# Mutations at an antibody interface with a Pseudonocardia core-binding domain protein

A lone cysteine sits where the last helix of the target gives way to its C-terminal loop. The target was a core-binding (CB) domain-containing protein from Pseudonocardia, possibly a single domain of it, and the binder was an antibody Fv. All structures and binding effects described here were computed, and none was measured experimentally.

Target sequence: MEPQPVTEDPAGPADGVTNRLEPYVAWLATQIGDEATRRRYREVAEAFLRFSAADRGAPGTRGQRFVVAHRDRAAPETTRAAMDRLVEYDAVVRCTLPFDT

Starting design: VH: QVQLVQSGAEVKKPGASVKVSCKGSGYNFDAYPIHWVRQAPGQRLEWIGEINPLFVFTKYNQKFKGRVTLTVDISASTAYMELSSLRSEDTAVYYCARLLNLRKISGDADIWGQGTLVTVSS VL: DVVMTQSPLSLPVTPGEPASISCRSSQSLLANNGINALNWYLQKPGQSPQLLIYGASNRFSGVPDRFSGSGSGTDFTLKISRVEAEDVGVYYCMQALQGPLTFGQGTKVEIK

The predicted pose of the binder on its target:
């Protein structure tokens, strides 16, 4: 399935993080119909990107540490659901590694 | 012109570390993983690992367990591979590459850096 | 790890003649969506590898049509219909189904 071209909503100037997530947001639009859910997942991805840029801990625990650090902004289960989609996007759309196991 | 340009050759002693850089240009650097592959003299190509520049997700060949670290500087469109505790058998040409995605989107690319010779000798 | 085995390892050829290189994998490379995750690369002397064939049978952009790939599952073949002098180098198959990505031993093609 080809990703849909991004039909960008012109939201004024965004920082570098927001612009870099445009392909992910476009992919989300092919997977999730509910716009409010897509906005939540974009917001979590933005926060994770900023967390990751500052993070000095072990990479293997970064996702878990982010969920804890983000708890004041969203419930952990909501944050985990958004992170699952981000991991899926990375594994399926951006990576050359396996189609299946 | 999509290209990956690597840092120059290195000579190291056993036990040292080396950090090879790989600068991408002509494409959106954070949209594609960077792979690292090495080739010892007369040997087959050997995959080291990959890094997703946008989310800094890494995957490593377990053969290099604990000795390799992949990092990225997004603002410089540059990926780095650091290999520590060097041994003579780490003497090789090290490549970075953007490998073709087999779920192919039209116009996808397969691009390799020019290679960086790392020589480990006493 | 998926083991990739090439044959022959050395292939002296006369210009204008065909060449054929075999690659076998220790497990099927056929993905759930029907794609064989097998690529062929050429490494010319002193150069980086360059992609020739992806997904077992698809020629990469700019690759001459004398190169063709075939096979499925565990057995794959690269053919050069009429070898030219610029085709010398080492040919590698690579599996891209699962990590770690693994390469064959290489087949050195040279003019005899």
């Amino acid at each position: 399935m080809e990703p849909q071209p991004v039909t960008e909503d012109p939201a004024g100037p965004a920082d570098g993080v927001t612009n870099r997530l445009e392909p992910y947001v476009a992919w989300l639009a092919t997977q999730i119909g509910d716009e409010a859910t897509r906005r939540r997942y974009r917001e979590v991805a933005e926060a994770f990107l900023r967390f990751s840029a500052a993070d000095r801990g072990a990479p293997g625990t970064r996702g878990q540490r982010f969920v804890v650090a983000h708890r004041d902004r969203a419930a952990p289960e909501t944050t985990r659901a958004a992170m699952d989609r981000l991991v899926e996007y990375d594994a399926v759309v951006r990576c050359t590694l396996p189609f299946d196991t | 012109q999509v290209q990956l340009v690597q840092s120059g050759a290195e000579v190291k002693k056993p036990g040292a570390s080396v950090k090879v850089s790989c600068k991408g240009s002509g494409y959106n650097f954070d949209a594609y993983p960077i792979h690292w592959v090495r080739q010892a003299p007369g040997q087959r190509l050997e995959w080291i690992g990959e890094i997703n520049p946008l989310f800094v997700f890494t995957k490593y060949n377990q053969k290099f367990k604990g000795r390799v670290t992949l990092t990225v500087d997004i603002s410089a469109s540059t990926a780095y591979m650091e290999l520590s505790s060097l041994r003579s058998e780490d003497t090789a040409v090290y490549y970075c590459a953007r490998l073709l995605n087999l779920r192919k989107i039209s116009g996808d690319a397969d691009i390799w850096g020019q290679g960086t010779l790392v020589t480990v000798s006493s | 790890d998926v083991v990739m085995t090439q044959s022959p390892l050395s292939l002296p050829v006369t210009p204008g003649e065909p060449a054929s290189i075999s690659c076998r994998s220790s497990q099927s490379l056929l993905a759930n969506n029907g794609i064989n995750a097998l690529n062929w690369y050429l490494q010319k002397p002193g150069q980086s590898p360059q992609l020739l064939i992806y997904g077992a049978s698809n020629r990469f952009s700019g690759v001459p049509d004398r190169f063709s790939g075939s096979g499925s599952g565990t057995d794959f073949t690269l053919k050069i219909s009429r070898v030219e002098a610029e085709d010398v180098g080492v040919y590698y198959c690579m599996q891209a189904l699962q990590g770690p990505l693994t390469f064959g031993q290489g087949t050195k093609v040279e003019i005899k």

Heavy- and light-chain residues carry the prefixes H: and L:, and target residues carry none. Numbering is sequential along each chain. Each candidate was built from, and compared with, the best design so far, called the incumbent.

## 1. L:Gly99

Mutating L:glycine 99 to leucine gave higher predicted affinity, and the candidate became the incumbent. The starting design had no reliably modelled binding mode, whereas L:Leu99 lay in light contact with Arg94 and Thr96. Such slight contact explains little, although replacing glycine may also have stiffened CDR-L3.

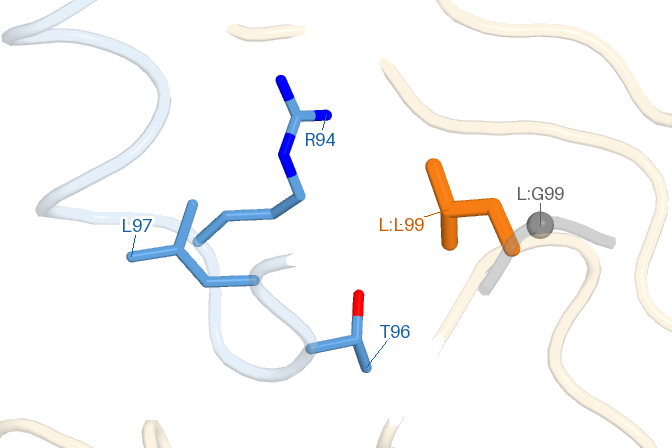
L:glycine 99 to leucine near Arg94, Thr96 and Leu97, with the old residue gray, the new one orange and the target's residues blue. These views use one predicted model apiece and draw its polar contacts as dashes; some don't hold up in repeat predictions, and the text doesn't count them.

## 2. H:Asn101

With H:asparagine 101 changed to leucine, the candidate ranked far lower. In CDR-H3, the asparagine had hydrogen-bonded to the backbone of Val92 and Val93 and rested against Cys95. Leucine is similar in size but lacks the amide for those bonds, which probably explains why the complex could no longer be modelled reliably.

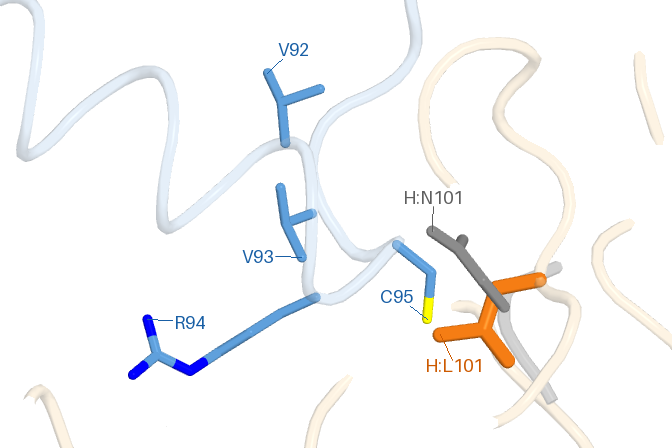
H:asparagine 101 to leucine beside Val92, Val93, Arg94 and Cys95.

## 3. L:Ala96 and L:Leu99

Combining L:alanine 96 to valine with L:leucine 99 to tyrosine lowered predicted affinity. Valine kept alanine's contact with Thr96, while tyrosine reached Leu97. The binder shifted: H:Arg103 gained contacts with Val92, but H:Phe55 and H:Val56 lost their backbone hydrogen bonds to Arg62. Added bulk in CDR-L3 may have displaced the heavy chain, though neither mutation was tested alone.

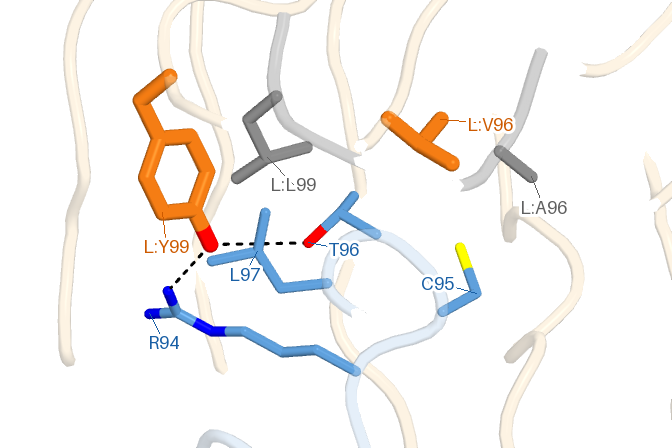
L:alanine 96 to valine and L:leucine 99 to tyrosine, with Arg94 through Leu97.

## 4. H:Asn101 and L:Asn32

H:asparagine 101 to leucine, paired with L:asparagine 32 to serine, ranked far lower. L:Asn32 had made no consistent target contact, and the candidate's placement was uncertain. Losing the H:Asn101 amide, as in candidate 2, was probably sufficient to explain this.

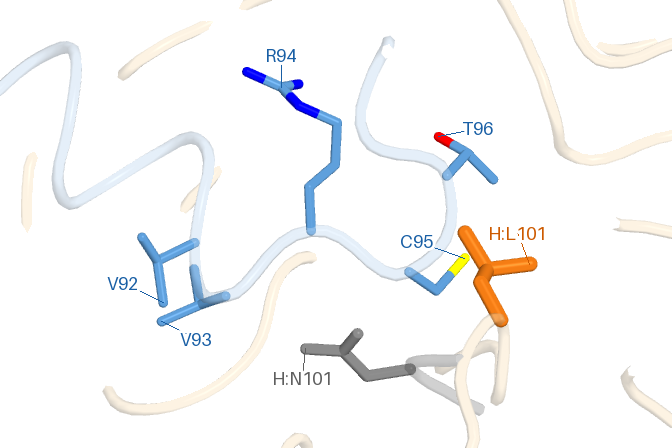
H:asparagine 101 to leucine, overlaid on the earlier design's pose, with Val92 through Thr96.

## 5. H:Asn101 and L:Ala96

H:asparagine 101 to leucine together with L:alanine 96 to phenylalanine gave much lower predicted affinity. L:Ala96 had lain against Thr96, and no dependable complex emerged to show where the ring would sit. Whatever its own effect, it did not compensate for the loss of H:Asn101.

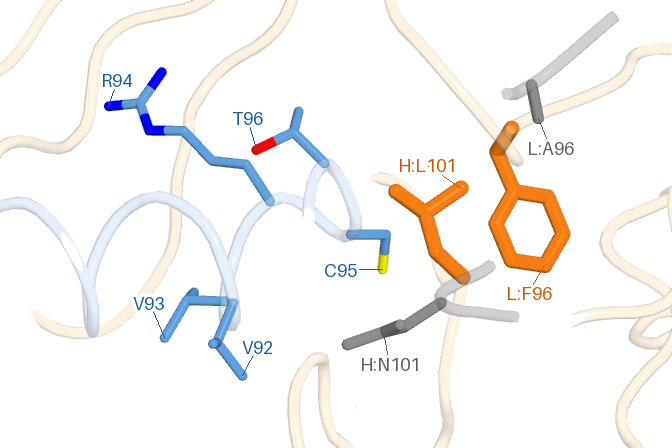
H:asparagine 101 to leucine and L:alanine 96 to phenylalanine, with Val92 through Thr96.

## 6. H:Leu54 and L:Ala96

The candidate carrying H:leucine 54 to phenylalanine and L:alanine 96 to serine ranked far lower. H:Leu54, in CDR-H2, had fitted against Arg20 and Leu49, and L:Ala96 against Thr96. The new binding mode was unresolved. The ring may have been too bulky, but this pairing did not separate the two effects.

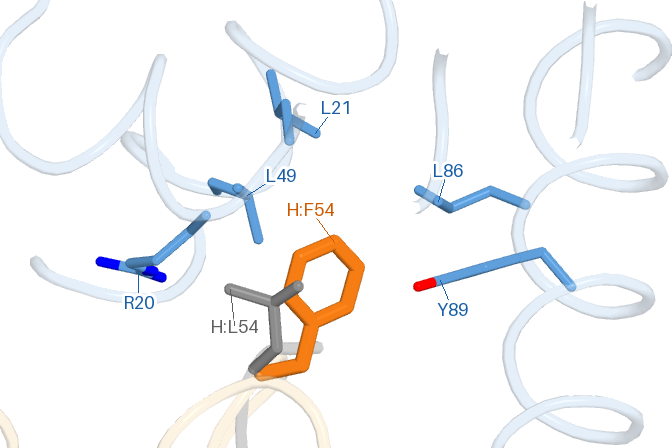
H:leucine 54 to phenylalanine among Arg20, Leu21, Leu49, Leu86 and Tyr89.

## 7. H:Pro33 and L:Asn33

Changing H:proline 33 to methionine and L:asparagine 33 to isoleucine lowered predicted affinity. The CDR-H1 proline had packed against Val93 and Arg94, while L:Asn33 had no stable partner on the target. The candidate could not be placed with confidence, so the cause remained unclear.

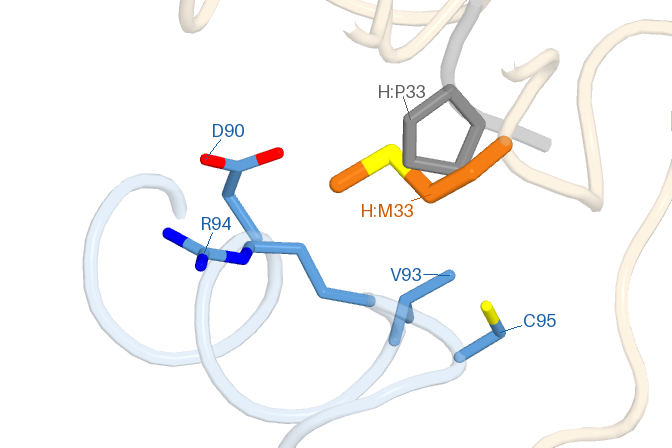
H:proline 33 to methionine near Asp90, Val93, Arg94 and Cys95.

## 8. H:Pro33 and L:Ala96

H:proline 33 to histidine with L:alanine 96 to serine ranked far higher, and both mutations were carried forward. Histidine preserved the packing against Val93 and Arg94 and also reached Asp90, forming a hydrogen bond. L:Ser96 exchanged alanine's Thr96 contact for a backbone-to-backbone hydrogen bond with Leu97.

Elsewhere, H:Asn101 gained a bond to the Arg94 backbone, H:Leu54 met Leu21 and H:Leu102 met Leu97, while L:Leu101 left Thr96. A ring that both packs and donates a hydrogen bond plausibly suited the surface around Asp90, but the credit belongs to the pair.

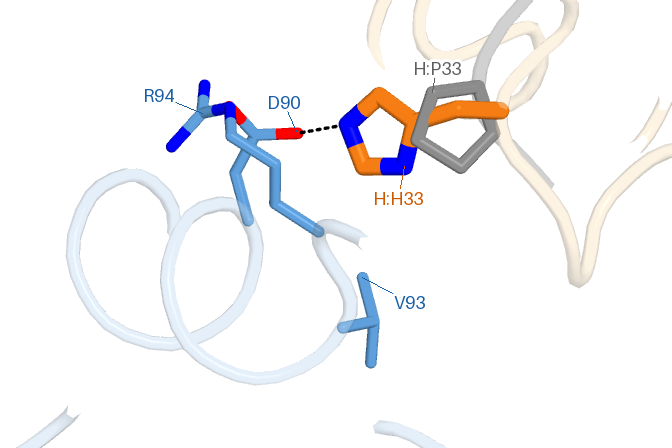
H:proline 33 to histidine beside Asp90, Val93 and Arg94.

## 9. H:Arg103

After mutation of H:arginine 103 to tyrosine, predicted affinity was lower. Arginine had hydrogen-bonded to the Thr96 backbone and leaned on Pro98, whereas tyrosine lay against Val92. Contacts from H:Leu54 to Leu21 and from H:Ile74 to Arg20 also disappeared. The new packing apparently did not repay these losses.

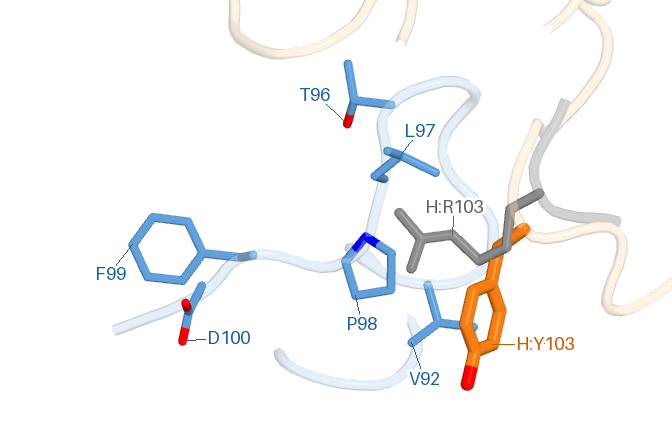
H:arginine 103 to tyrosine, with Val92 and Thr96 through Asp100.

## 10. H:Ala31 and L:Ser96

H:alanine 31 to glycine plus L:serine 96 to asparagine gave higher predicted affinity and became the incumbent. Neither H:Ala31 nor H:Gly31 touched the target consistently. L:Asn96 retained the main-chain bond with Leu97 and added a side-chain hydrogen bond to the Cys95 backbone. That bond may have outweighed losses elsewhere, including the bond from H:Arg103 to Thr96, although an indirect effect of glycine was not excluded.

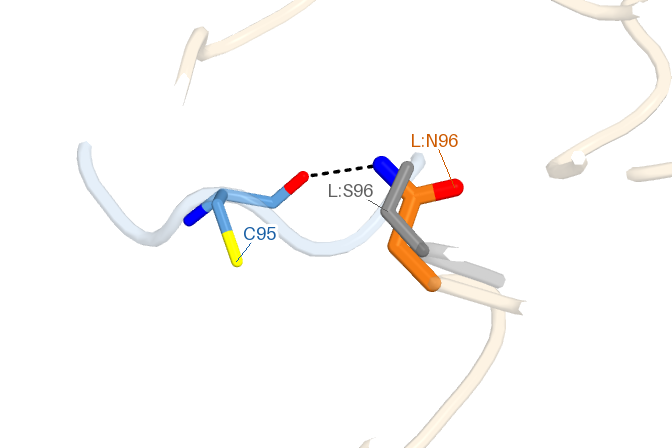
L:serine 96 to asparagine beside Cys95.

## 11. L:Asn96

Mutating L:asparagine 96 to leucine left predicted affinity about the same, and the incumbent was retained. Leucine packed against Cys95 instead of hydrogen-bonding to it, and the main-chain bond with Leu97 persisted. Nonpolar contact seemed able to replace the polar bond here, unlike at H:Asn101.

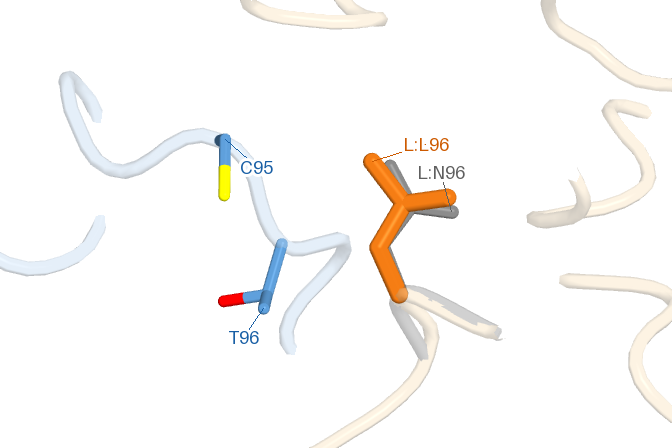
L:asparagine 96 to leucine near Cys95 and Thr96.

## 12. H:Asp30 and H:Leu54

With H:aspartate 30 to glutamate and H:leucine 54 to lysine, the candidate ranked far lower. H:Asp30 had formed a salt bridge with Arg20, and H:Leu54 had contacted Arg20 and Leu49. No reliable complex was obtained. Lysine may have been repelled by Arg20, or the longer glutamate may have misaligned the salt bridge.

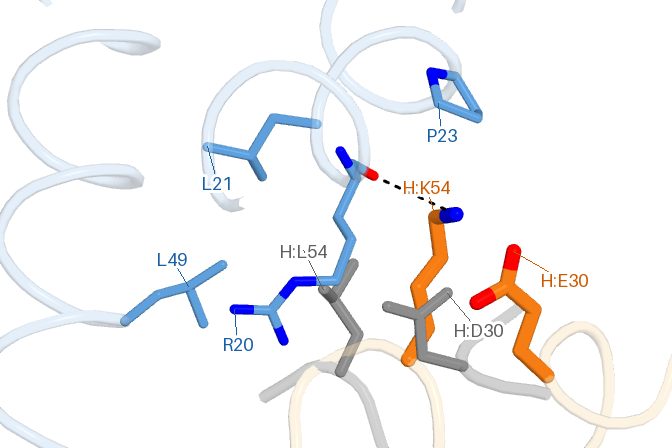
H:aspartate 30 to glutamate and H:leucine 54 to lysine, with Arg20, Leu21, Pro23 and Leu49.

## 13. H:Leu100

H:leucine 100 to glutamine ranked lower. Both side chains only grazed Cys95, so target contacts did not explain the difference. Leucine may have helped support the shape of CDR-H3.

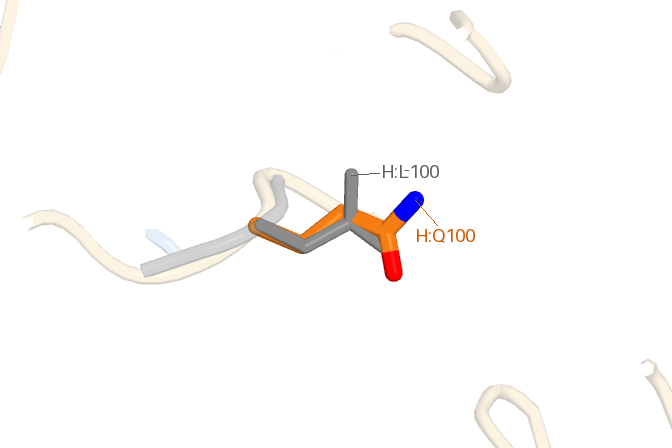
H:leucine 100 to glutamine, with no target residue near enough to be drawn.

## 14. H:Phe57

Changing H:phenylalanine 57 to asparagine made predicted affinity much lower. The ring had packed against Phe48, Leu86, Val87 and Asp90, a mostly nonpolar helical surface. A small polar amide probably could not cover this patch, and the binder's position became uncertain.

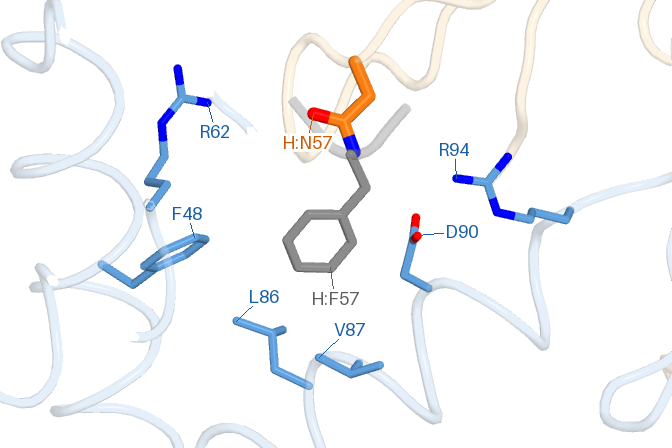
H:phenylalanine 57 to asparagine among Phe48, Arg62, Leu86, Val87, Asp90 and Arg94.

## 15. H:Arg103 and L:Leu97

H:arginine 103 to phenylalanine combined with L:leucine 97 to aspartate ranked far lower. In the incumbent, H:Arg103 lay against Val92, Pro98 and Phe99, while L:Leu97 brushed the target's Thr96 and Leu97. The candidate had no well-defined binding mode. A rigid ring replacing a flexible chain, or a new charge near a nonpolar residue, could have been responsible.

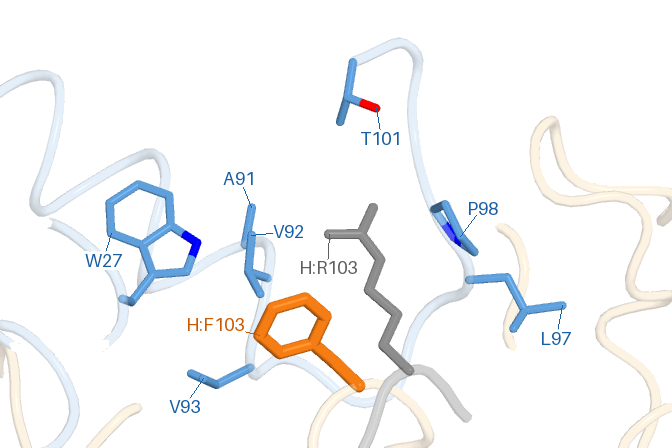
H:arginine 103 to phenylalanine, overlaid on the earlier design's pose, near Trp27, Val92, Leu97 and Pro98.

## 16. H:Leu54

Shortening H:leucine 54 to valine lowered predicted affinity. Valine still touched Arg20 and Leu49, so no lost partner accounted for the result. The smaller, beta-branched side chain may have filled the space less well.

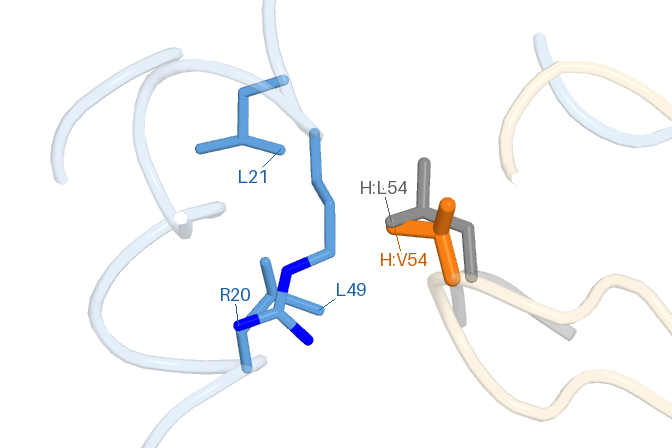
H:leucine 54 to valine beside Arg20, Leu21 and Leu49.

## 17. H:Asn52 and H:Arg103

The candidate with H:asparagine 52 to proline and H:arginine 103 to phenylalanine ranked far lower. H:Asn52 had hydrogen-bonded to Asp90, and the complex was no longer modelled reliably. Proline cannot donate that bond and may have distorted CDR-H2. Phenylalanine may also have disturbed the packing against Val92, Pro98 and Phe99, and neither effect was isolated.

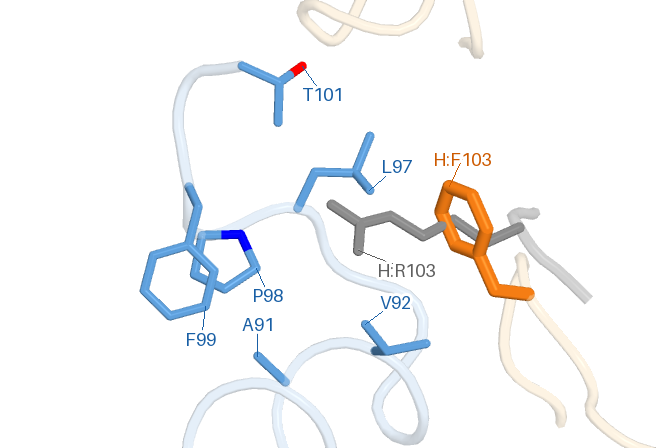
H:arginine 103 to phenylalanine near Ala91, Val92, Leu97, Pro98 and Phe99.

## The final design and the target's preferences

Candidate 10 was the best overall, ranking far higher than the start, with a confidently predicted interface. Its net mutations were H:alanine 31 to glycine, H:proline 33 to histidine, L:alanine 96 to asparagine and L:glycine 99 to leucine.

Final design: VH: QVQLVQSGAEVKKPGASVKVSCKGSGYNFDGYHIHWVRQAPGQRLEWIGEINPLFVFTKYNQKFKGRVTLTVDISASTAYMELSSLRSEDTAVYYCARLLNLRKISGDADIWGQGTLVTVSS VL: DVVMTQSPLSLPVTPGEPASISCRSSQSLLANNGINALNWYLQKPGQSPQLLIYGASNRFSGVPDRFSGSGSGTDFTLKISRVEAEDVGVYYCMQNLQLPLTFGQGTKVEIK

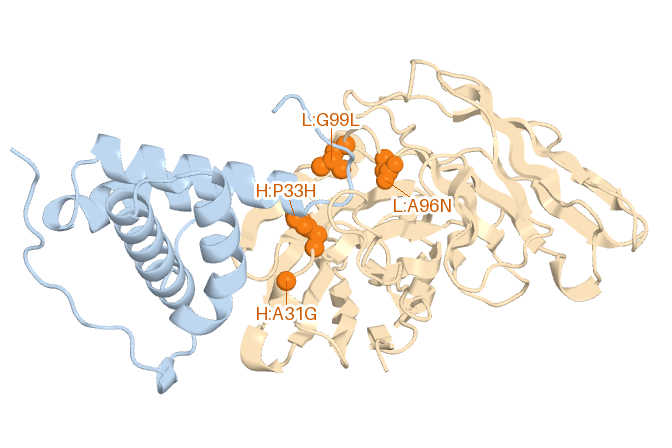
The final complex, with the target pale blue, the binder pale orange and side chains that differ from the start as orange spheres.

On the target's helices, the predictions favored nonpolar cover from CDR-H2: aromatic H:Phe57 over Phe48, Leu86 and Val87, and leucine rather than valine at H:54. H:Phe55 also packed broadly there but was never varied. The charged residues had polar partners, with H:His33 and H:Asn52 bonding to Asp90, H:Asp30 pairing with Arg20 and H:Glu50 with Arg94.

Around Cys95, the predictions favored hydrogen bonds to the target's backbone, above all from the H:Asn101 amide. Position L:96 accepted asparagine or leucine, both of which kept the main-chain bond to Leu97. Leucine was preferred at L:99 and H:100, and arginine at H:103.

The clearest changes to avoid were removing the H:Asn101 amide or the H:Phe57 ring. Every candidate with an aromatic residue at H:103 also ranked lower. Phenylalanine or lysine at H:54 and proline at H:52 appeared unfavorable in the predictions too, although each was seen only alongside another mutation.